# A minibinder on the helical face of a transcriptional repressor

The binder covers a mostly helical surface of a transcriptional repressor from a Clostridiales bacterium, extending onto the adjoining strands. This surface mixes aliphatic and aromatic side chains with hydroxyl groups and positive charges.

Target sequence: MGKERNTRQKEVIIKFLKENECKHLSISDIKSVLGNEIGLTTIYRIINALIAQGSVIKIPLSNAQGYCYQYNSDCKKRSDHYHLMCEKCGKLIHFDSEELNKTCSEALKKQNFEIDSGKITILGTCGDCRENRK

Starting binder, 79 residues: NPPLYRITEQEQFEFLMRSLEELAPEFDQDERDELGDEAIEEIFARIRGREFESEEEAFEYFEAQFREVLAEYRRRKAQ

The two are predicted to dock like this:
Amino acid sequence: MGKERNTRQKEVIIKFLKENECKHLSISDIKSVLGNEIGLTTIYRIINALIAQGSVIKIPLSNAQGYCYQYNSDCKKRSDHYHLMCEKCGKLIHFDSEELNKTCSEALKKQNFEIDSGKITILGTCGDCRENRK
Amino acid sequence: NPPLYRITEQEQFEFLMRSLEELAPEFDQDERDELGDEAIEEIFARIRGREFESEEEAFEYFEAQFREVLAEYRRRKAQ
Repeated sequence: MGKERNTRQKEVIIKFLKENECKHLSISDIKSVLGNEIGLTTIYRIINALIAQGSVIKIPLSNAQGYCYQYNSDCKKRSDHYHLMCEKCGKLIHFDSEELNKTCSEALKKQNFEIDSGKITILGTCGDCRENRK
Repeated sequence: NPPLYRITEQEQFEFLMRSLEELAPEFDQDERDELGDEAIEEIFARIRGREFESEEEAFEYFEAQFREVLAEYRRRKAQ
């Protein structure tokens, strides 16, 4: 009974995250959509389990006021991708760059430091928000 | 002087998860989720904007509030 409900709730949360993988989502954002079906404690518990499994990435906000969450797609397909995030609307763009790849390689060669490129999120303003000027 | 500690929303959820696991092991997951939601409703507003001398003091305050919610929950479940 509880195992079946938990599995259904997990599937609902995963589906929501996949449908919004281009967005920066807080627990409150998730609650605002799923809150009639799933309580905050349940959402937070399942998100933490998904993070532990590697299915969800926990992203710190630049001002250290909290975290946002994003579905972690197939690691093989995304191992060398970077993220751009709009601070105004939360839009997340998957971004590939040979220049950034070279920069990460230089850190390893010159500083013996391995940058975890999958955890790089670059903050800015997307085209839509730039045009709306808010 | 070190700055006073102000609990973040993330830390409140972390304290909540720890309190549920440590203080309410007799309840199943559905009951823990229900209790957790009641604790959020009762505690998060009380702790918002409150300052502490340390993370340890903040957790002790949270735990004390949680025990009050837990006692009421236990009473209701026993009826």

The binder's first helix lies against target Ile27, Leu40 and Tyr44 and reaches the strand residues Lys58, Tyr67 and Tyr69. Its second helix faces target Arg5, Thr41, Thr42 and Arg45. Every structure and every effect on binding described here comes from computation, not experiment. Each trial mutates the best design so far and is compared with it.

## 1. p.Met17Val and p.Gln29Phe

Binder Met17 rests on target Thr41 and Tyr44, and binder Gln29 lies along target Arg45. For these two mutations, the predicted binding verdict is strongly unfavorable. The variant has no reliably modelled position on the target. Valine may lack reach, or phenylalanine may crowd Arg45, but the pairing hides which matters.

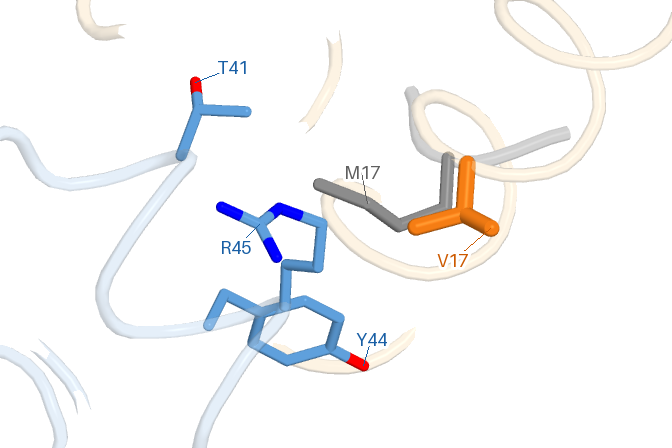
p.Met17Val near target Thr41, Tyr44 and Arg45, with the variant laid onto the earlier pose (old side chain gray, new orange, target blue). Throughout, dashed lines are the polar contacts of just the one model drawn; the text goes by what most predictions agree on, which may be fewer bonds.

## 2. p.Gln29Ile and p.Ile40Ala

Binder Gln29 contacts target Arg45, and binder Ile40 contacts target Leu40. The variant is predicted to engage the target less strongly than the best design so far. Ile29 still meets Arg45, now joined by binder Met17, but Ala40 only grazes Leu40. Lost hydrophobic contact is a plausible cost, though neither mutation is isolated.

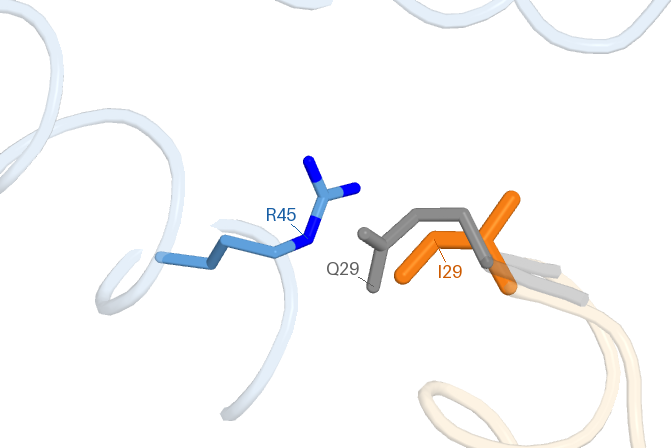
p.Gln29Ile beside target Arg45.

## 3. p.Glu9Lys

Binder Glu9 lightly brushes target Ser28. The mutation is likely a setback for predicted binding, and the variant's placement is uncertain. Reversing the charge may cause repulsion from nearby target Lys31.

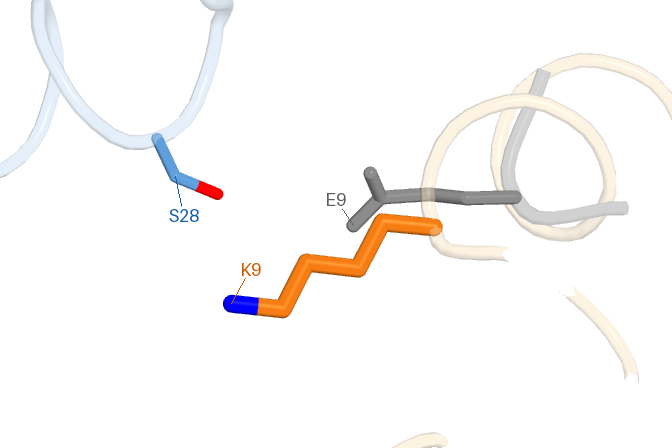
p.Glu9Lys beside target Ser28.

## 4. p.Gln10Asp

Binder Gln10 hydrogen-bonds to target Tyr44 and Tyr69 and leans on Lys58 and Tyr67. The computed verdict on this variant is beneficial, and it becomes the best design so far. Asp10 gives up Tyr44 and Lys58, keeps its contacts with Tyr67 and Tyr69, and adds a hydrogen bond to the Tyr67 backbone. A short carboxylate probably suits the hydrogen-bond donors of this positively charged region.

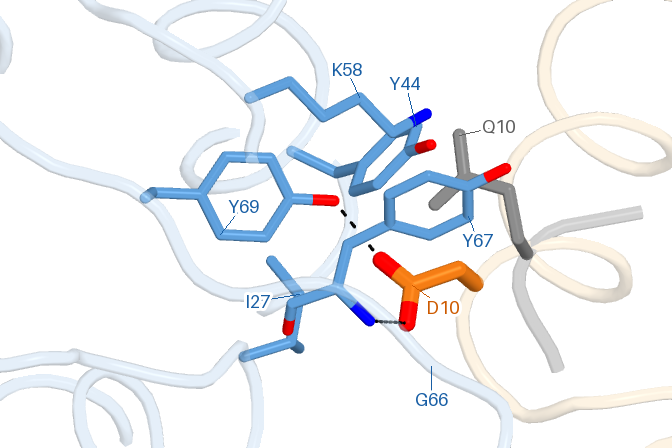
p.Gln10Asp among target Tyr44, Lys58, Tyr67 and Tyr69.

## 5. p.Asp33Tyr and p.Asp37Tyr

Binder Asp33 hydrogen-bonds to target Thr42 and forms a salt bridge with Arg45. Binder Asp37 hydrogen-bonds to the backbone of target Leu40 and Thr41 and to the Thr41 hydroxyl. Judged against the best design so far, the variant's predicted hold is far looser. No dependable arrangement emerges, presumably because bulky, neutral rings cannot reproduce this compact polar network.

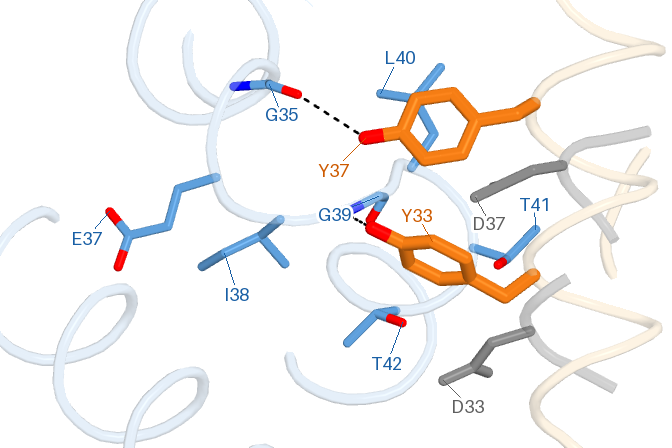
p.Asp33Tyr and p.Asp37Tyr near target Gly39, Leu40, Thr41 and Thr42.

## 6. p.Met17Gln and p.Gln29Asp

Binder Met17 now lies across target Thr41, Tyr44 and Arg45, with binder Gln29 also against Arg45. The predicted verdict on this pair is strongly unfavorable, and the modelled complex is unreliable. An aspartate near an arginine evidently guarantees nothing. Losing methionine's nonpolar surface may be responsible, although either mutation could contribute.

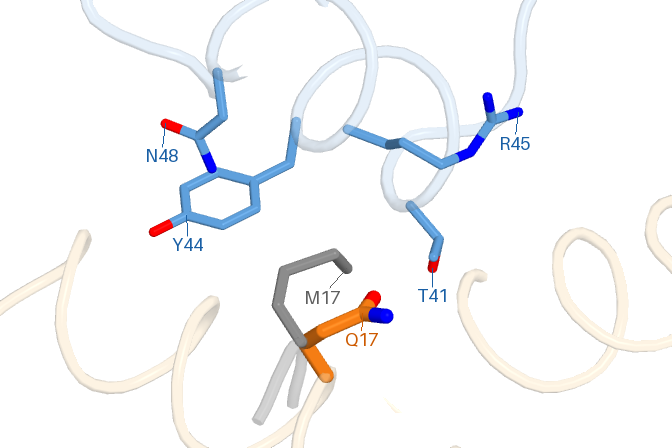
p.Met17Gln near target Thr41, Tyr44, Arg45 and Asn48.

## 7. p.Asp10Val and p.Ile40Tyr

Binder Asp10 hydrogen-bonds to target Tyr69 and the Tyr67 backbone, while binder Ile40 sits against target Leu40. The variant is predicted to engage the target much less strongly, and its position remains unresolved. Valine's side chain cannot form hydrogen bonds, and tyrosine may be too large beside Leu40; their effects cannot be separated.

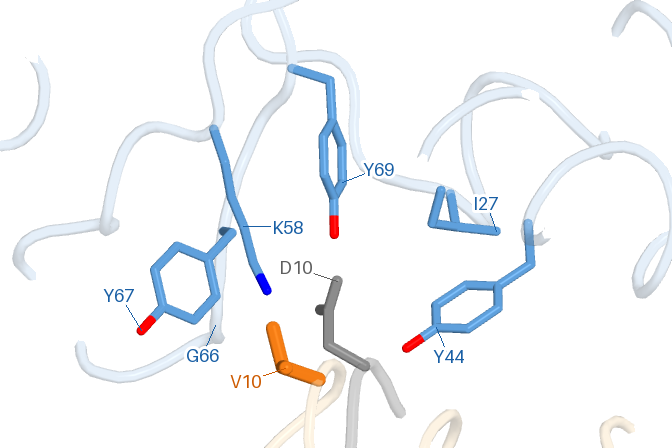
p.Asp10Val among target Tyr44, Lys58, Tyr67 and Tyr69.

## 8. p.Asp37Ala

Binder Asp37 hydrogen-bonds to target Leu40 and Thr41. The mutation is likely a major setback for predicted binding. Ala37 makes no lasting contact. Binder Asp33 shifts toward target Gly39 and Thr41 and loses its salt bridge with Arg45, which now hydrogen-bonds to binder Gln29. Asp37 appears to anchor the second helix by capping the start of a target helix, where exposed backbone amides welcome a carboxylate.

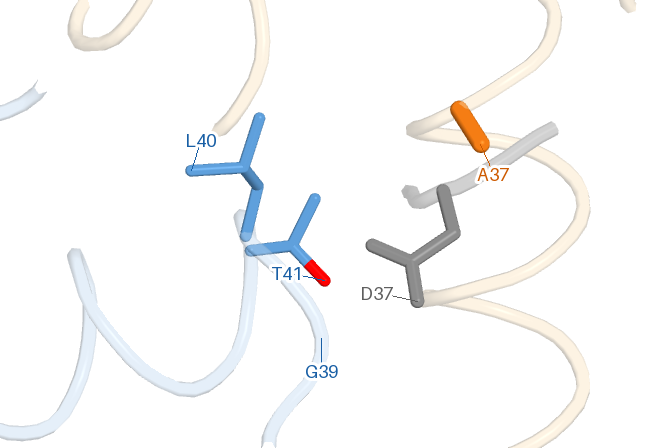
p.Asp37Ala beside target Gly39, Leu40 and Thr41.

## 9. p.Glu9Arg and p.Gln29Ala

In the best design so far, binder Glu9 hydrogen-bonds to target Ser28, and binder Gln29 rests on target Arg45. The computed verdict is strongly detrimental. Arg9 still bonds to Ser28, but Ala29 only skims Thr41 and Arg45. Despite some new contacts, binder Asp10 loses its bond to target Tyr69, and binder Asp33 its salt bridge. Either added positive charge or reduced packing could unsettle the interface.

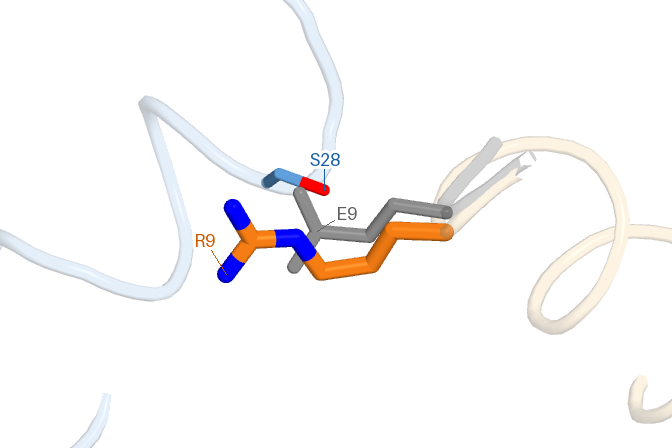
p.Glu9Arg beside target Ser28, with the old binder laid onto the new pose.

## 10. p.Phe13Leu

Binder Phe13 sits among target Ile27, Leu40 and Tyr44. The variant's predicted hold is firmer than that of the best design so far, which it replaces. Leu13 keeps all three partners, and binder Glu14 gains a hydrogen bond to Tyr44. The smaller hydrophobic side chain may let the helix settle more comfortably.

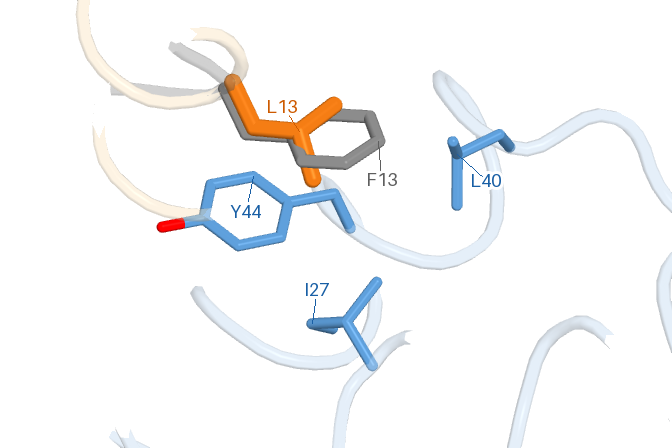
p.Phe13Leu among target Ile27, Leu40 and Tyr44.

## 11. p.Leu13Glu

Binder Leu13 occupies the patch formed by target Ile27, Leu40 and Tyr44. For this mutation, the predicted verdict is strongly unfavorable. Glu13 keeps Tyr44 and hydrogen-bonds to Asn48, but leaves both aliphatic partners. Binder Glu9, Asp10 and Glu14 lose polar links to target Lys31, Tyr69 and Tyr44, respectively, although Asp10 gains a salt bridge with Lys58. The nonpolar patch probably excludes the charge.

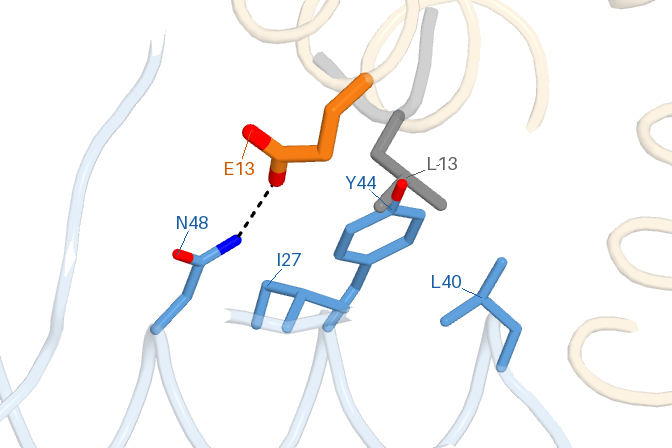
p.Leu13Glu near target Ile27, Leu40, Tyr44 and Asn48.

## 12. p.Glu14Asp and p.Arg46Glu

Binder Glu14 lies against and hydrogen-bonds to target Tyr44, and forms a salt bridge with Lys58. Binder Arg46 has no persistent partner on the target. The variant is predicted to engage the target more strongly, and both mutations are carried forward. Asp14 preserves the same interactions, Glu46 makes none, and binder Met17 regains contact with target Arg45. A shorter side chain or a more negative binder could help, but neither mutation can be credited alone.

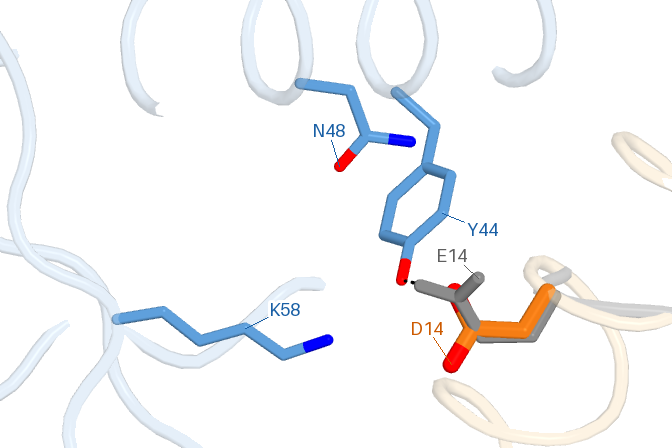
p.Glu14Asp near target Tyr44, Asn48 and Lys58.

## 13. p.Gln29Phe

Binder Gln29 lies along target Arg45. On its own, this mutation is likely a major setback for predicted binding, leaving no trustworthy placement. The rigid ring may crowd Arg45, which also contacts binder Met17 and Asp33. This mutation could therefore account for the first trial's result, leaving the effect of Val17 unknown.

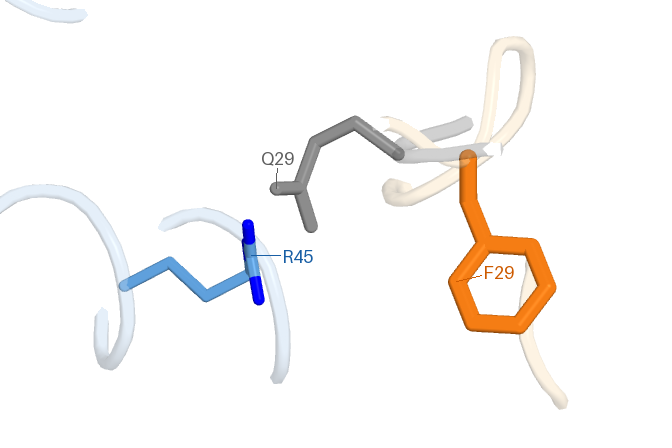
p.Gln29Phe beside target Arg45.

## 14. p.Leu13Asp

Binder Leu13 contacts target Ile27, Leu40 and Tyr44. The computed verdict is strongly detrimental, with no convincing arrangement of the complex. As with glutamate, the likely problem is a carboxylate that must give up water to meet a nonpolar surface.

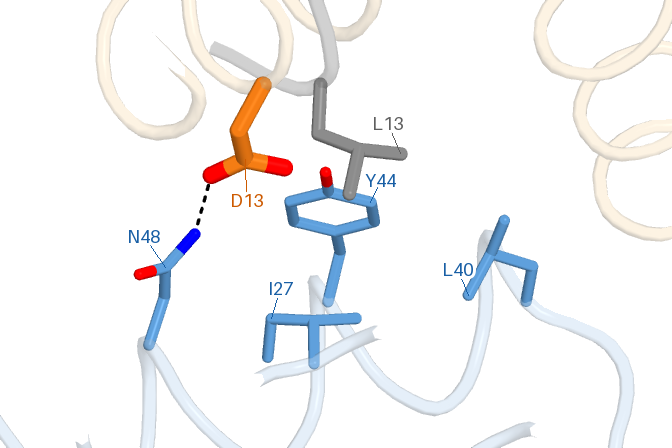
p.Leu13Asp near target Ile27, Leu40, Tyr44 and Asn48.

## 15. p.Tyr5Phe and p.Phe59Gln

Neither binder Tyr5, in a loop, nor binder Phe59, in the third helix, consistently touches the target. The variant's predicted hold is neither firmer nor looser, and the mutations are not kept. Both replacements also stay clear of the target, which probably explains the indifference.

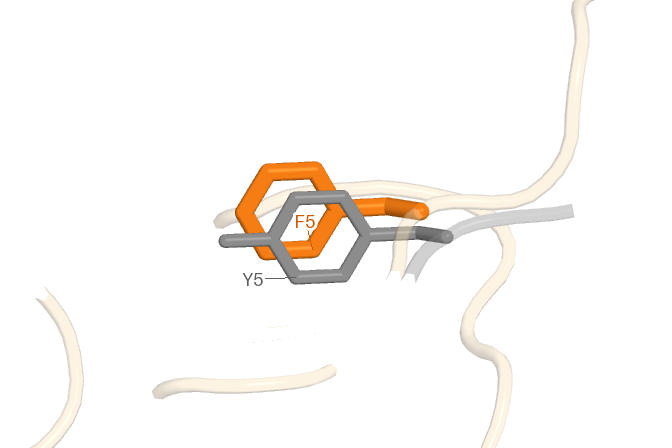
p.Tyr5Phe, with no target residue close enough to draw.

## 16. p.Thr8Asn

Binder Thr8, in the loop before the first helix, grazes target Gln65. The predicted verdict is neutral, so threonine stays. Asn8 brushes target Ala64, Gln65 and Gly66, contacts that seem too slight to matter.

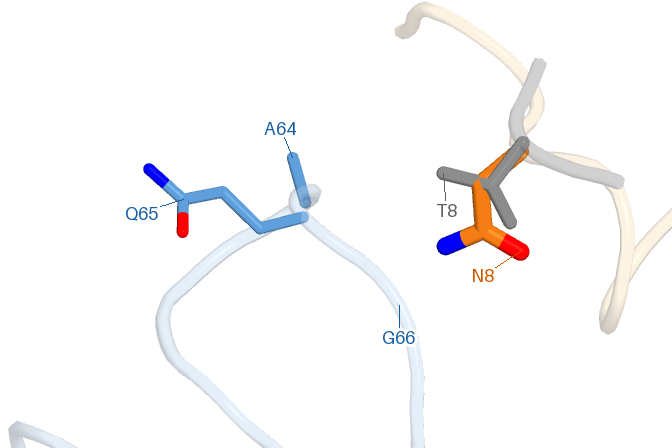
p.Thr8Asn near target Ala64, Gln65 and Gly66.

## 17. p.Ile47Val

Binder Ile47, in the second helix, makes no lasting target contact. The variant is predicted to engage the target about as strongly as the best design so far, and is not retained. Val47 likewise lacks a partner, so the missing methylene presumably costs the interface little.

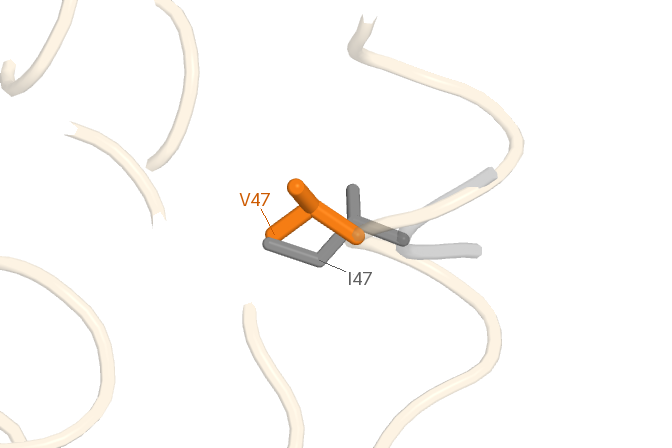
p.Ile47Val, with no target residue close enough to draw.

## 18. p.Glu53Pro

Binder Glu53 lies in a loop without steady target contact. The mutation is likely a wash for predicted binding, and glutamate stays. Pro53 also remains outside the interface, where the loop apparently accommodates its constrained backbone.

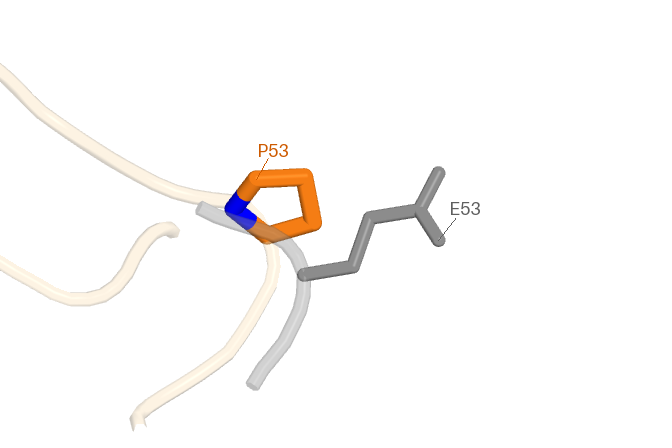
p.Glu53Pro, with no target residue close enough to draw.

## What this target asks of a binder

The best design overall comes from trial 12 and carries p.Gln10Asp, p.Phe13Leu, p.Glu14Asp and p.Arg46Glu. It is predicted to bind far better than the starting design, with a confidently modelled interface.

Final sequence: NPPLYRITEDEQLDFLMRSLEELAPEFDQDERDELGDEAIEEIFAEIRGREFESEEEAFEYFEAQFREVLAEYRRRKAQ

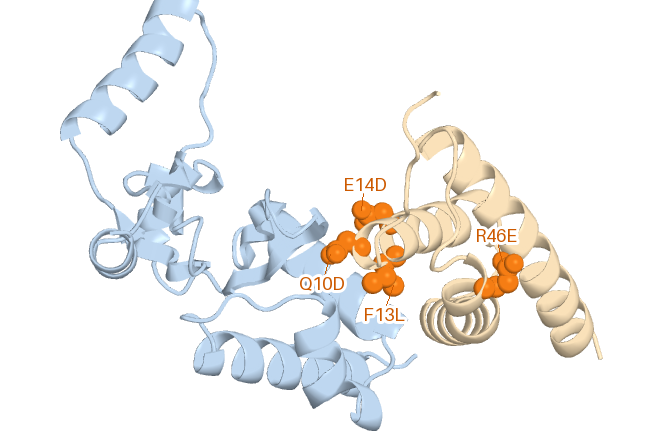
The final complex, with the target pale blue, the binder pale orange and side chains that differ from the start as orange spheres.

The predictions favor a hydrophobic center ringed by acidic residues. Binder position 13 needs a nonpolar side chain against target Ile27, Leu40 and Tyr44, with leucine preferred to phenylalanine. Binder Met17 and Ile40 extend this packing, though neither is mutated alone.

Around that center, the favored design pairs binder Glu9 with target Lys31, Asp10 with Tyr67 and Tyr69, and Asp14 with Tyr44 and Lys58. On the second helix, binder Asp30 meets target Arg5, Asp33 meets Thr42 and Arg45, Gln29 lies along Arg45, and Asp37 anchors at Thr41.

The predictions argue against an acid at binder position 13, a positive charge at 9, phenylalanine at 29, and losing the carboxylate at 37. The mutations tried at 5, 8, 47, 53 and 59 make little predicted difference.